Student: The target is a LytTR family DNA-binding domain-containing protein from Lunatimonas.

Target sequence: MKAESHIVLTQGNVYRRFFFNDLIFVKVTGYVLTCWLEGGEKYSLCRSLKCFKKSLPSEFIQINRSEIIHFEKILKFNKKSRVITLADQSKHKVSVRQIPVVLEAFRTKSYFA

Starting binder: GEEDELTFEEEYRLMMALLEVLKERGDEEAYEELMPEAEKIRELKEEAEEDEDDDTYDEMDELFDKAEKYMSDDEFLAAIERFLRSQ

Structure prediction before any mutation:
């Protein structure tokens, strides 16, 4: 069965395609969900994080109440500070509740030396 | 996946483990500040309806941030590592 490589979002009269490999992270603030893309582009819409998460493949993990990140874009995770640094150098705090999710993702989806 | 997320009860037990570290080393002021806050958060969880948003998410994270400030890096990491191994 073929996994989708993109999502199409609509806002008004515009259809906007986003390839999952270009999506770095998603953050909701109030009622506004913002997608952060490779190359510095951002796209915002009215959407709950819970609803949006259903459209994302397993490479995306929720790390706190307001943010979902692309696991393969993680450069480092500091377990004590609970801070993830992503490929765009942005820093994101992992809620305690989500620590096992992040650790399991590293364990099962990473190649270790 | 999502099945690896800590439940509230697991998260609360981790907080209790951190508070016990503070108490054992004699930091009664930290223990007495943080323990009532933890109990208030548990009360909020018990009062929440199952299908409502869980407001304890951010409050537990803030309490962990407070507890971390009372602990050295070694103490905090050791407590977390012990807890995760026991799961």
């Amino acid at each position: 069965m073929k996994a989708e490589s993109h999502i199409v979002l609509t806002q008004g009269n515009v259809y906007r395609r986003f390839f999952f490999n270009d999506l770095i992270f998603v953050k909701v603030t109030g009622y506004v969900l913002t997608c952060w893309l490779e190359g510095g582009e951002k796209y915002s819409l009215c959407r709950s994080l819970k609803c949006f998460k259903k459209s994302l493949p397993s490479e995306f993990i929720q790390i706190n109440r307001s943010e979902i990140i692309h696991f393969e874009k993680i450069l480092k995770f500091n377990k004590k500070s609970r801070v993830i640094t992503l490929a765009d150098q942005s820093k994101h705090k992992v809620s305690v509740r989500q620590i096992p999710v992040v650790l399991e993702a590293f364990r099962t989806k990473s190649y270790f030396a | 996946g999502e099945e690896d997320e800590l439940t509230f009860e697991e998260e609360y037990r981790l907080m209790m483990a951190l508070l016990e570290v503070l108490k054992e080393r004699g930091d009664e002021e930290a223990y007495e500040e943080l323990m009532p806050e933890a109990e208030k958060i548990r009360e909020l969880k018990e009062e929440a309806e199952e299908d409502e948003d869980d407001d304890t998410y951010d409050e537990m994270d803030e309490l962990f941030d407070k507890a971390e400030k009372y602990m050295s890096d070694d103490e905090f990491l050791a407590a977390i590592e012990r807890f995760l191994r026991s799961q």

All structures and binding effects here are computed predictions, not measurements.

Is predicted binding up, down or flat after the binder mutation E68N?

Tutor: Down, sharply. E68, on binder helix 3, forms a salt bridge with target K80. Asparagine is shorter and neutral but still polar, so it may offer that lysine neither a charge partner nor good packing. The mutant has no reliable bound structure, and the parent sequence, meaning the best design so far, stays unchanged.

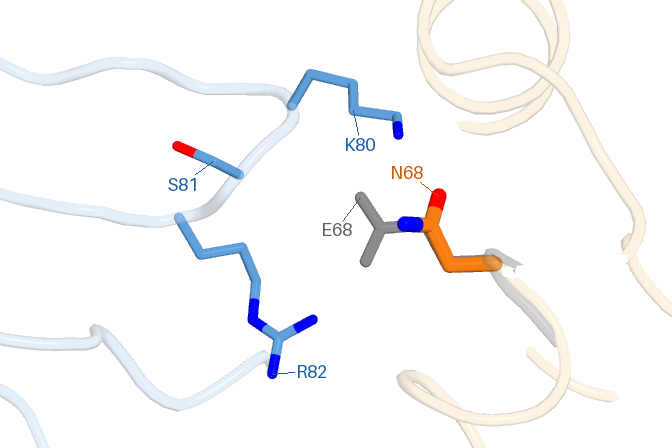
E68N is overlaid on the parent pose, with the old side chain gray, the new one orange, and target K80, S81 and R82 blue. Throughout, dashed lines are the polar contacts of just the one model drawn; some don't hold up in repeat predictions, and the text doesn't count them.

Student: Is the E68R mutant predicted to bind more tightly or more loosely than the parent sequence?

Tutor: Much more loosely, with no dependable pose. Arginine puts a positive charge where glutamate pairs with target K80, so repulsion is a plausible cause.

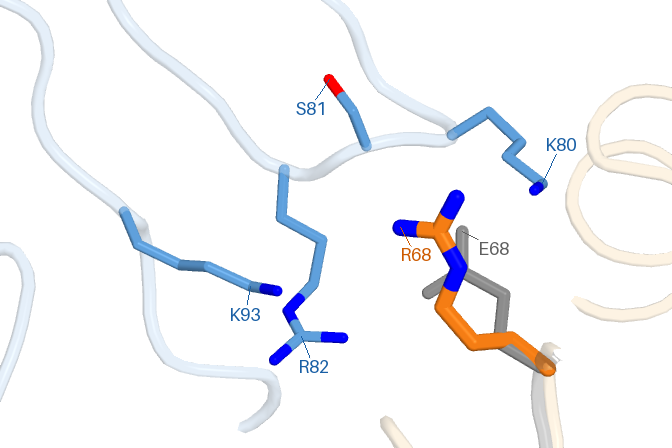
E68R is overlaid on the parent pose near target K80, R82 and K93.

Student: Is D61F a neutral change for modeled binding?

Tutor: No, it is very detrimental. Binder D61, on helix 3, rests against target S95 and hydrogen-bonds to the backbone of V96. Phenylalanine cannot make that bond and may be too bulky. No convincing complex emerges.

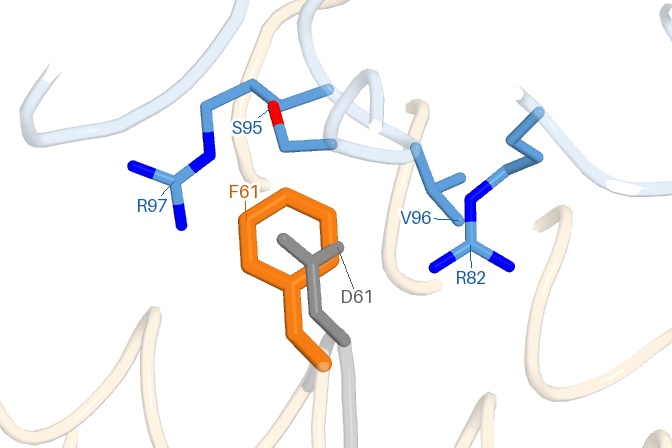
D61F is overlaid on the parent pose beside target S95 and V96.

Student: Where does the L6A mutant stand against the parent sequence in predicted binding?

Tutor: Far behind, with its placement uncertain. Binder L6, on helix 1, nestles against target V96, R97 and P100 and shares a backbone hydrogen bond with R97. Alanine may weaken this arrangement without favoring another in its place.

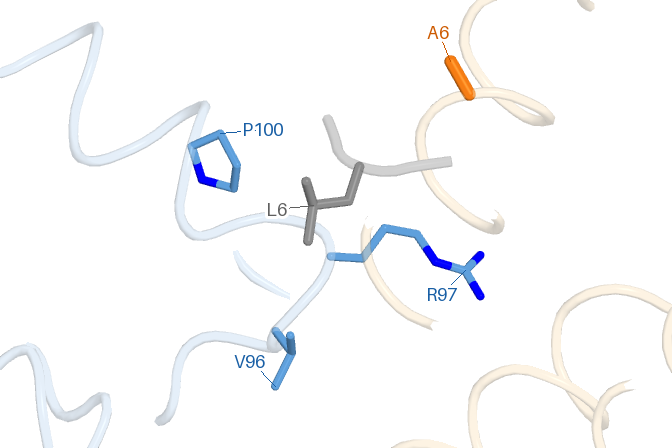
L6A is overlaid on the parent pose near target V96, R97 and P100.

Student: After L14D, is expected binding up, down or flat?

Tutor: Far down, and no clear pose remains. Binder L14, on helix 1, only grazes target V96, so lost contact hardly explains it. A charge beside that nonpolar residue could be costly, or aspartate could destabilize the binder's helix.

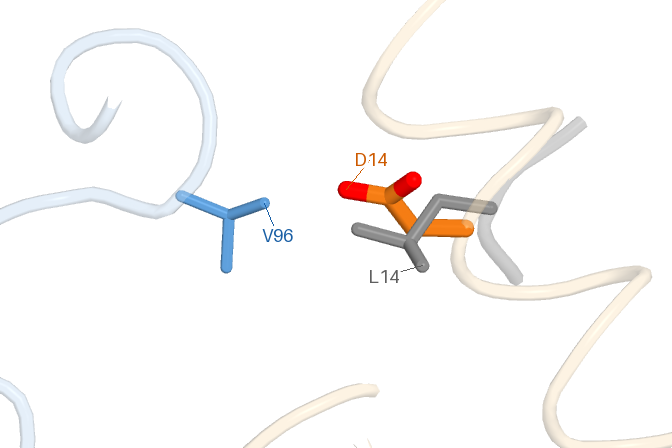
L14D is overlaid on the parent pose beside target V96.

Student: Does D61N make a tighter or a looser binder in the predictions?

Tutor: A much looser one, without a settled pose. Asparagine is about the size of aspartate, which suggests that fitting against target S95 is not enough. The negative charge probably strengthens the hydrogen bond to the target's V96 backbone and suits nearby R82.

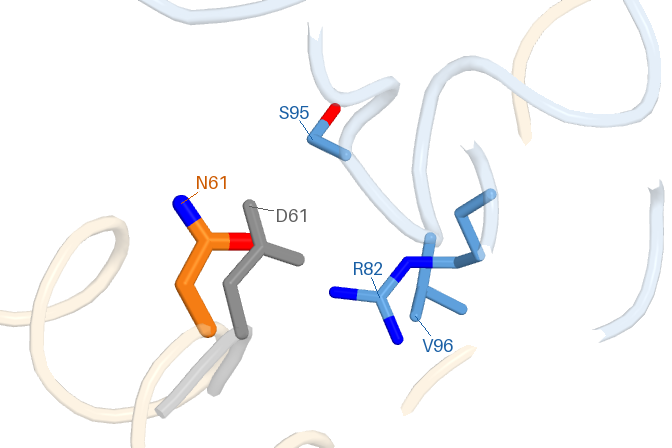
D61N is overlaid on the parent pose near target R82, S95 and V96.

Student: Is D61Y neutral as far as predicted binding goes?

Tutor: No, it is strongly detrimental, leaving no trustworthy pose. Tyrosine's hydroxyl probably sits too far out to replace aspartate's bond to the target's V96 backbone. All three replacements remove the carboxylate, the likeliest common cause.

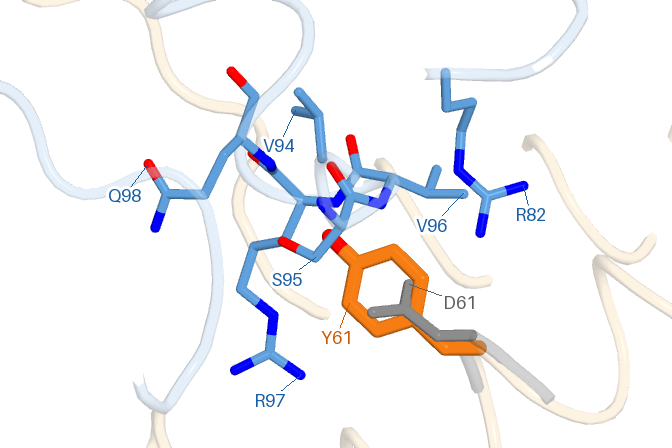
D61Y is overlaid on the parent pose near target R82, S95, V96 and R97.

Student: Where does D73W leave modeled binding relative to the parent sequence?

Tutor: Far behind. Binder D73, on helix 4, lies against target K80 and forms a salt bridge with it. Tryptophan removes the charge and adds bulk. Either could matter, and there is no reliable pose to distinguish them.

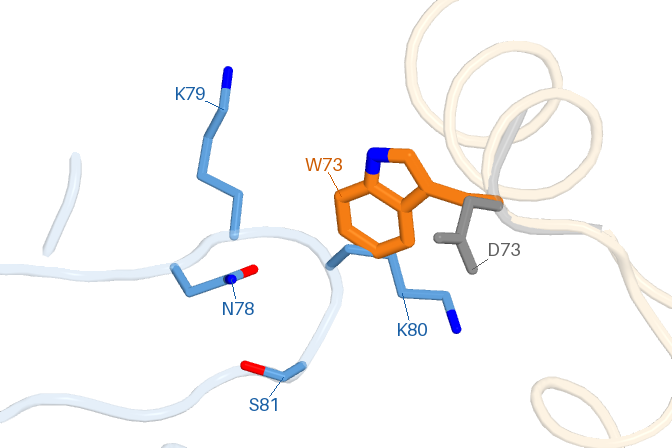
D73W is overlaid on the parent pose beside target K79 and K80.

Student: Up, down or flat: predicted binding after L77E?

Tutor: Up, so L77E joins the parent sequence. On binder helix 4, leucine leans on target K79 and K80, whereas glutamate forms a salt bridge with K79, probably a better match for this positive loop. Elsewhere, binder E11 gains contact with target V96, and binder D61 and M71 gain hydrogen bonds involving backbone atoms with target R82 and K80, respectively. Binder D4 leaves target P100, V101 and the like-charged E104.

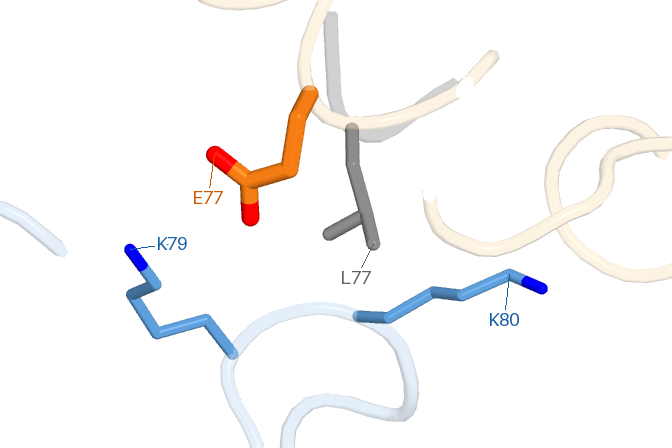
L77E is shown with target K79 and K80.

Student: Is the F64L mutant expected to bind more tightly or more loosely than this new parent sequence?

Tutor: Far more loosely, and its pose is uncertain. Binder F64, on helix 3, presses against target V96. Leucine is also hydrophobic, so the ring's reach or flat shape seems to matter.

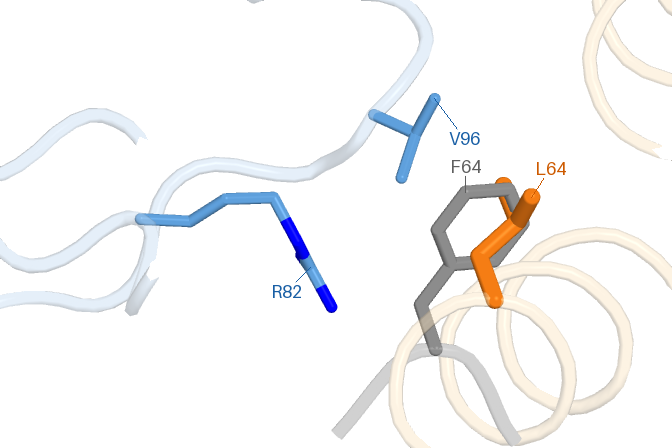
F64L is shown with target R82 and V96.

Student: Is E2N neutral for computed binding?

Tutor: Yes, roughly. Binder E2, early in helix 1, only brushes target V101, and asparagine makes no lasting contact, so little seems at stake. The parent sequence keeps E2.

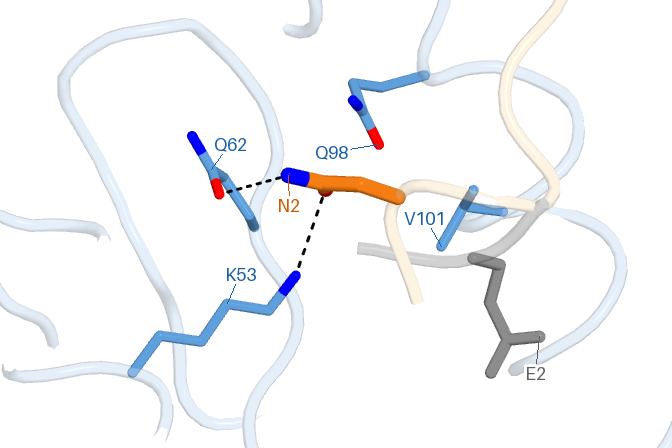
E2N is shown with target K53, Q62, Q98 and V101.

Student: How does the F64H mutant compare with the parent sequence in predicted binding?

Tutor: It falls far behind, with no well-defined complex. Histidine keeps a ring, but a smaller, more polar one that presumably covers target V96 poorly. Together with F64L, this points to a large nonpolar ring.

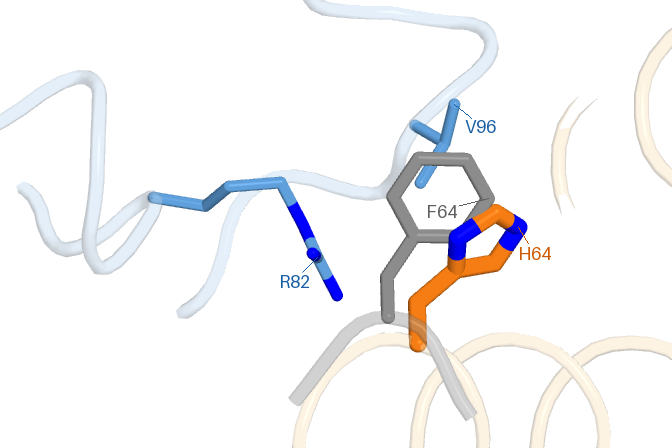
F64H is shown with target R82 and V96.

Student: Does modeled binding go up, go down or stay flat with E11K?

Tutor: It goes down steeply. Binder E11, on helix 1, touches target V96 and forms a salt bridge with R97. Lysine would likely repel that arginine, and the mutant finds no dependable placement.

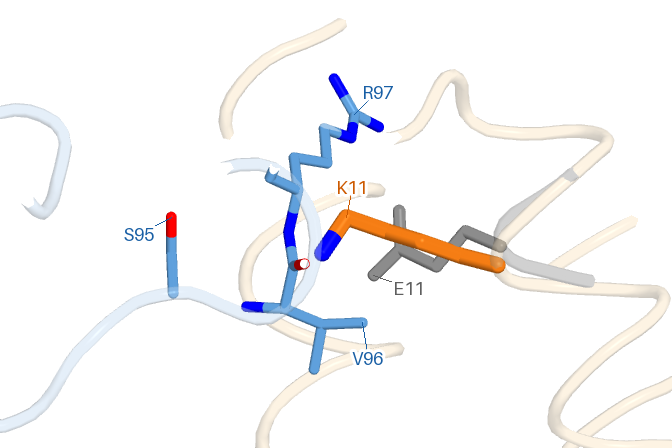
E11K is overlaid on the parent pose near target S95, V96 and R97.

Student: Is the S72T mutant tighter or looser in the predictions?

Tutor: Neither; predicted affinity about matches the parent sequence, which keeps S72. Both serine and threonine in this binder loop merely skim target K80, so the extra methyl group apparently adds little.

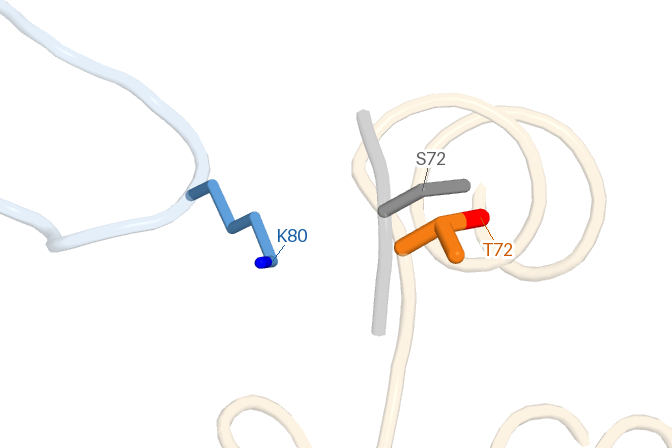
S72T is shown with target K80.

Student: Is E68V a neutral mutation for predicted binding?

Tutor: No, it is highly beneficial, and it is carried forward. In the current parent sequence, binder E68 lies against target K80 without a salt bridge. Valine keeps that contact and may suit the lysine's hydrocarbon stem better than polar asparagine or positive arginine, though those mutants lack L77E. Binder D61 also gains a salt bridge with target R82 and packing against V96. Meanwhile, binder E11 loses its salt bridge to target R97, and binder Y57 its contact with target R65.

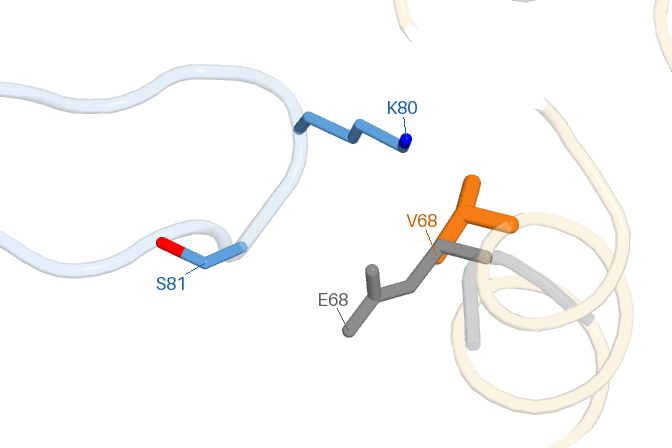
E68V is shown with target K80 and S81.

Student: Where does the F76N mutant stand in expected binding?

Tutor: Far behind the parent sequence, with no credible pose. Binder F76, on helix 4, lies against target K79 and K80. A small polar asparagine probably cannot replace the broad surface the ring offers those lysines.

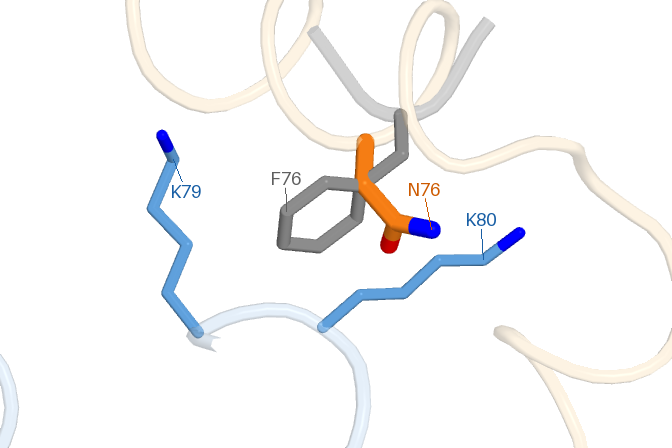
F76N is overlaid on the parent pose beside target K79 and K80.

Student: Is predicted binding up, down or flat after Y57V?

Tutor: About flat, so Y57 stays. In this parent sequence, the tyrosine on binder helix 3 rests against target R97, and valine does too. Binder E11 also gains packing and a salt bridge with that arginine. The ring seems dispensable here.

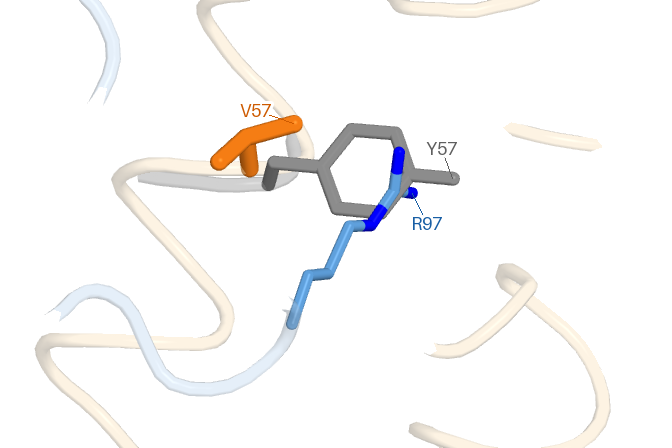
Y57V is shown with target R97.

Student: Is the L6N mutant modeled as a tighter or a looser binder?

Tutor: Tighter, and L6N enters the parent sequence. Leucine's contacts with target V96, R97 and P100 vanish, and asparagine makes no stable ones, but the pose shifts. Binder T7 and F8 now meet target R97, and binder E10 meets target P100. Binder E5 lets go of target R97 and Q98, and binder D65 loses its salt bridge to target K93. The gain plausibly comes from this rearrangement. The contacts do not explain why alanine, in the starting background, fares so differently.

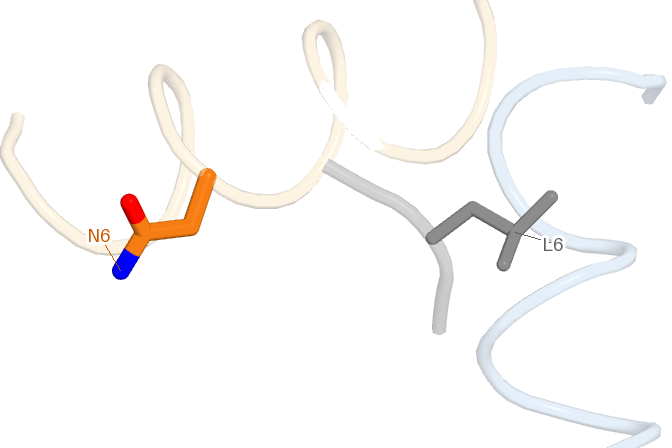
L6N is shown with the old binder laid onto the new pose and no target residue close enough to draw.

Student: Is E11D neutral for predicted binding?

Tutor: No, it is detrimental, so E11 stays. In the shifted pose, binder E11 touches target V96 and R97, forming both a salt bridge with R97 and a hydrogen bond to its backbone. Aspartate keeps the R97 packing and salt bridge but loses the rest, probably because it is shorter. Binder F8 and T56 also lose contact with that arginine. Binder D65 regains target K93, and binder K45 moves away from the like-charged target R97, but these apparently do not compensate.

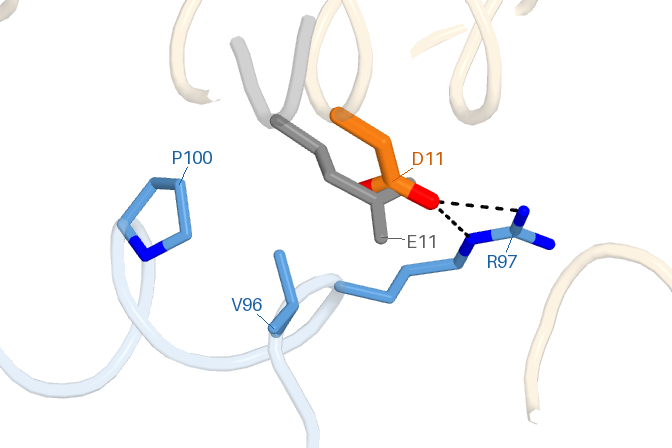
E11D is shown with target V96, R97 and P100.

Student: Which design is best overall, and what does this target want from a binder?

Tutor: The best carries L6N, E68V and L77E, and is predicted to bind far better than the start.

Final binder: GEEDENTFEEEYRLMMALLEVLKERGDEEAYEELMPEAEKIRELKEEAEEDEDDDTYDEMDELFDKAVKYMSDDEFEAAIERFLRSQ

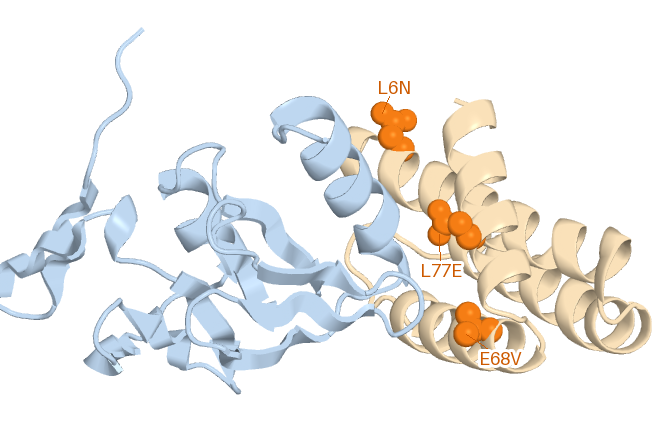
The final complex shows the target in pale blue and the binder in pale orange, with the L6N, E68V and L77E side chains as orange spheres.

The predictions favor acidic and nonpolar side chains around two target patches. For target R82 and S95 through R97, they favor aspartate at binder position 61, phenylalanine at 64 and the reach of glutamate at 11, with leucine over aspartate at 14. For target K79 and K80, they favor acids at binder positions 73 and 77, with nonpolar packing from valine at 68 and phenylalanine at 76.

Binder positions 2, 57 and 72 tolerate the mutations tried, while asparagine at 6 is favored along with a shifted pose. The predictions argue against positive charges at 11 or 68, asparagine at 68, alanine at 6, removing the acids at 61 or 73, and replacing the phenylalanines with smaller or more polar residues.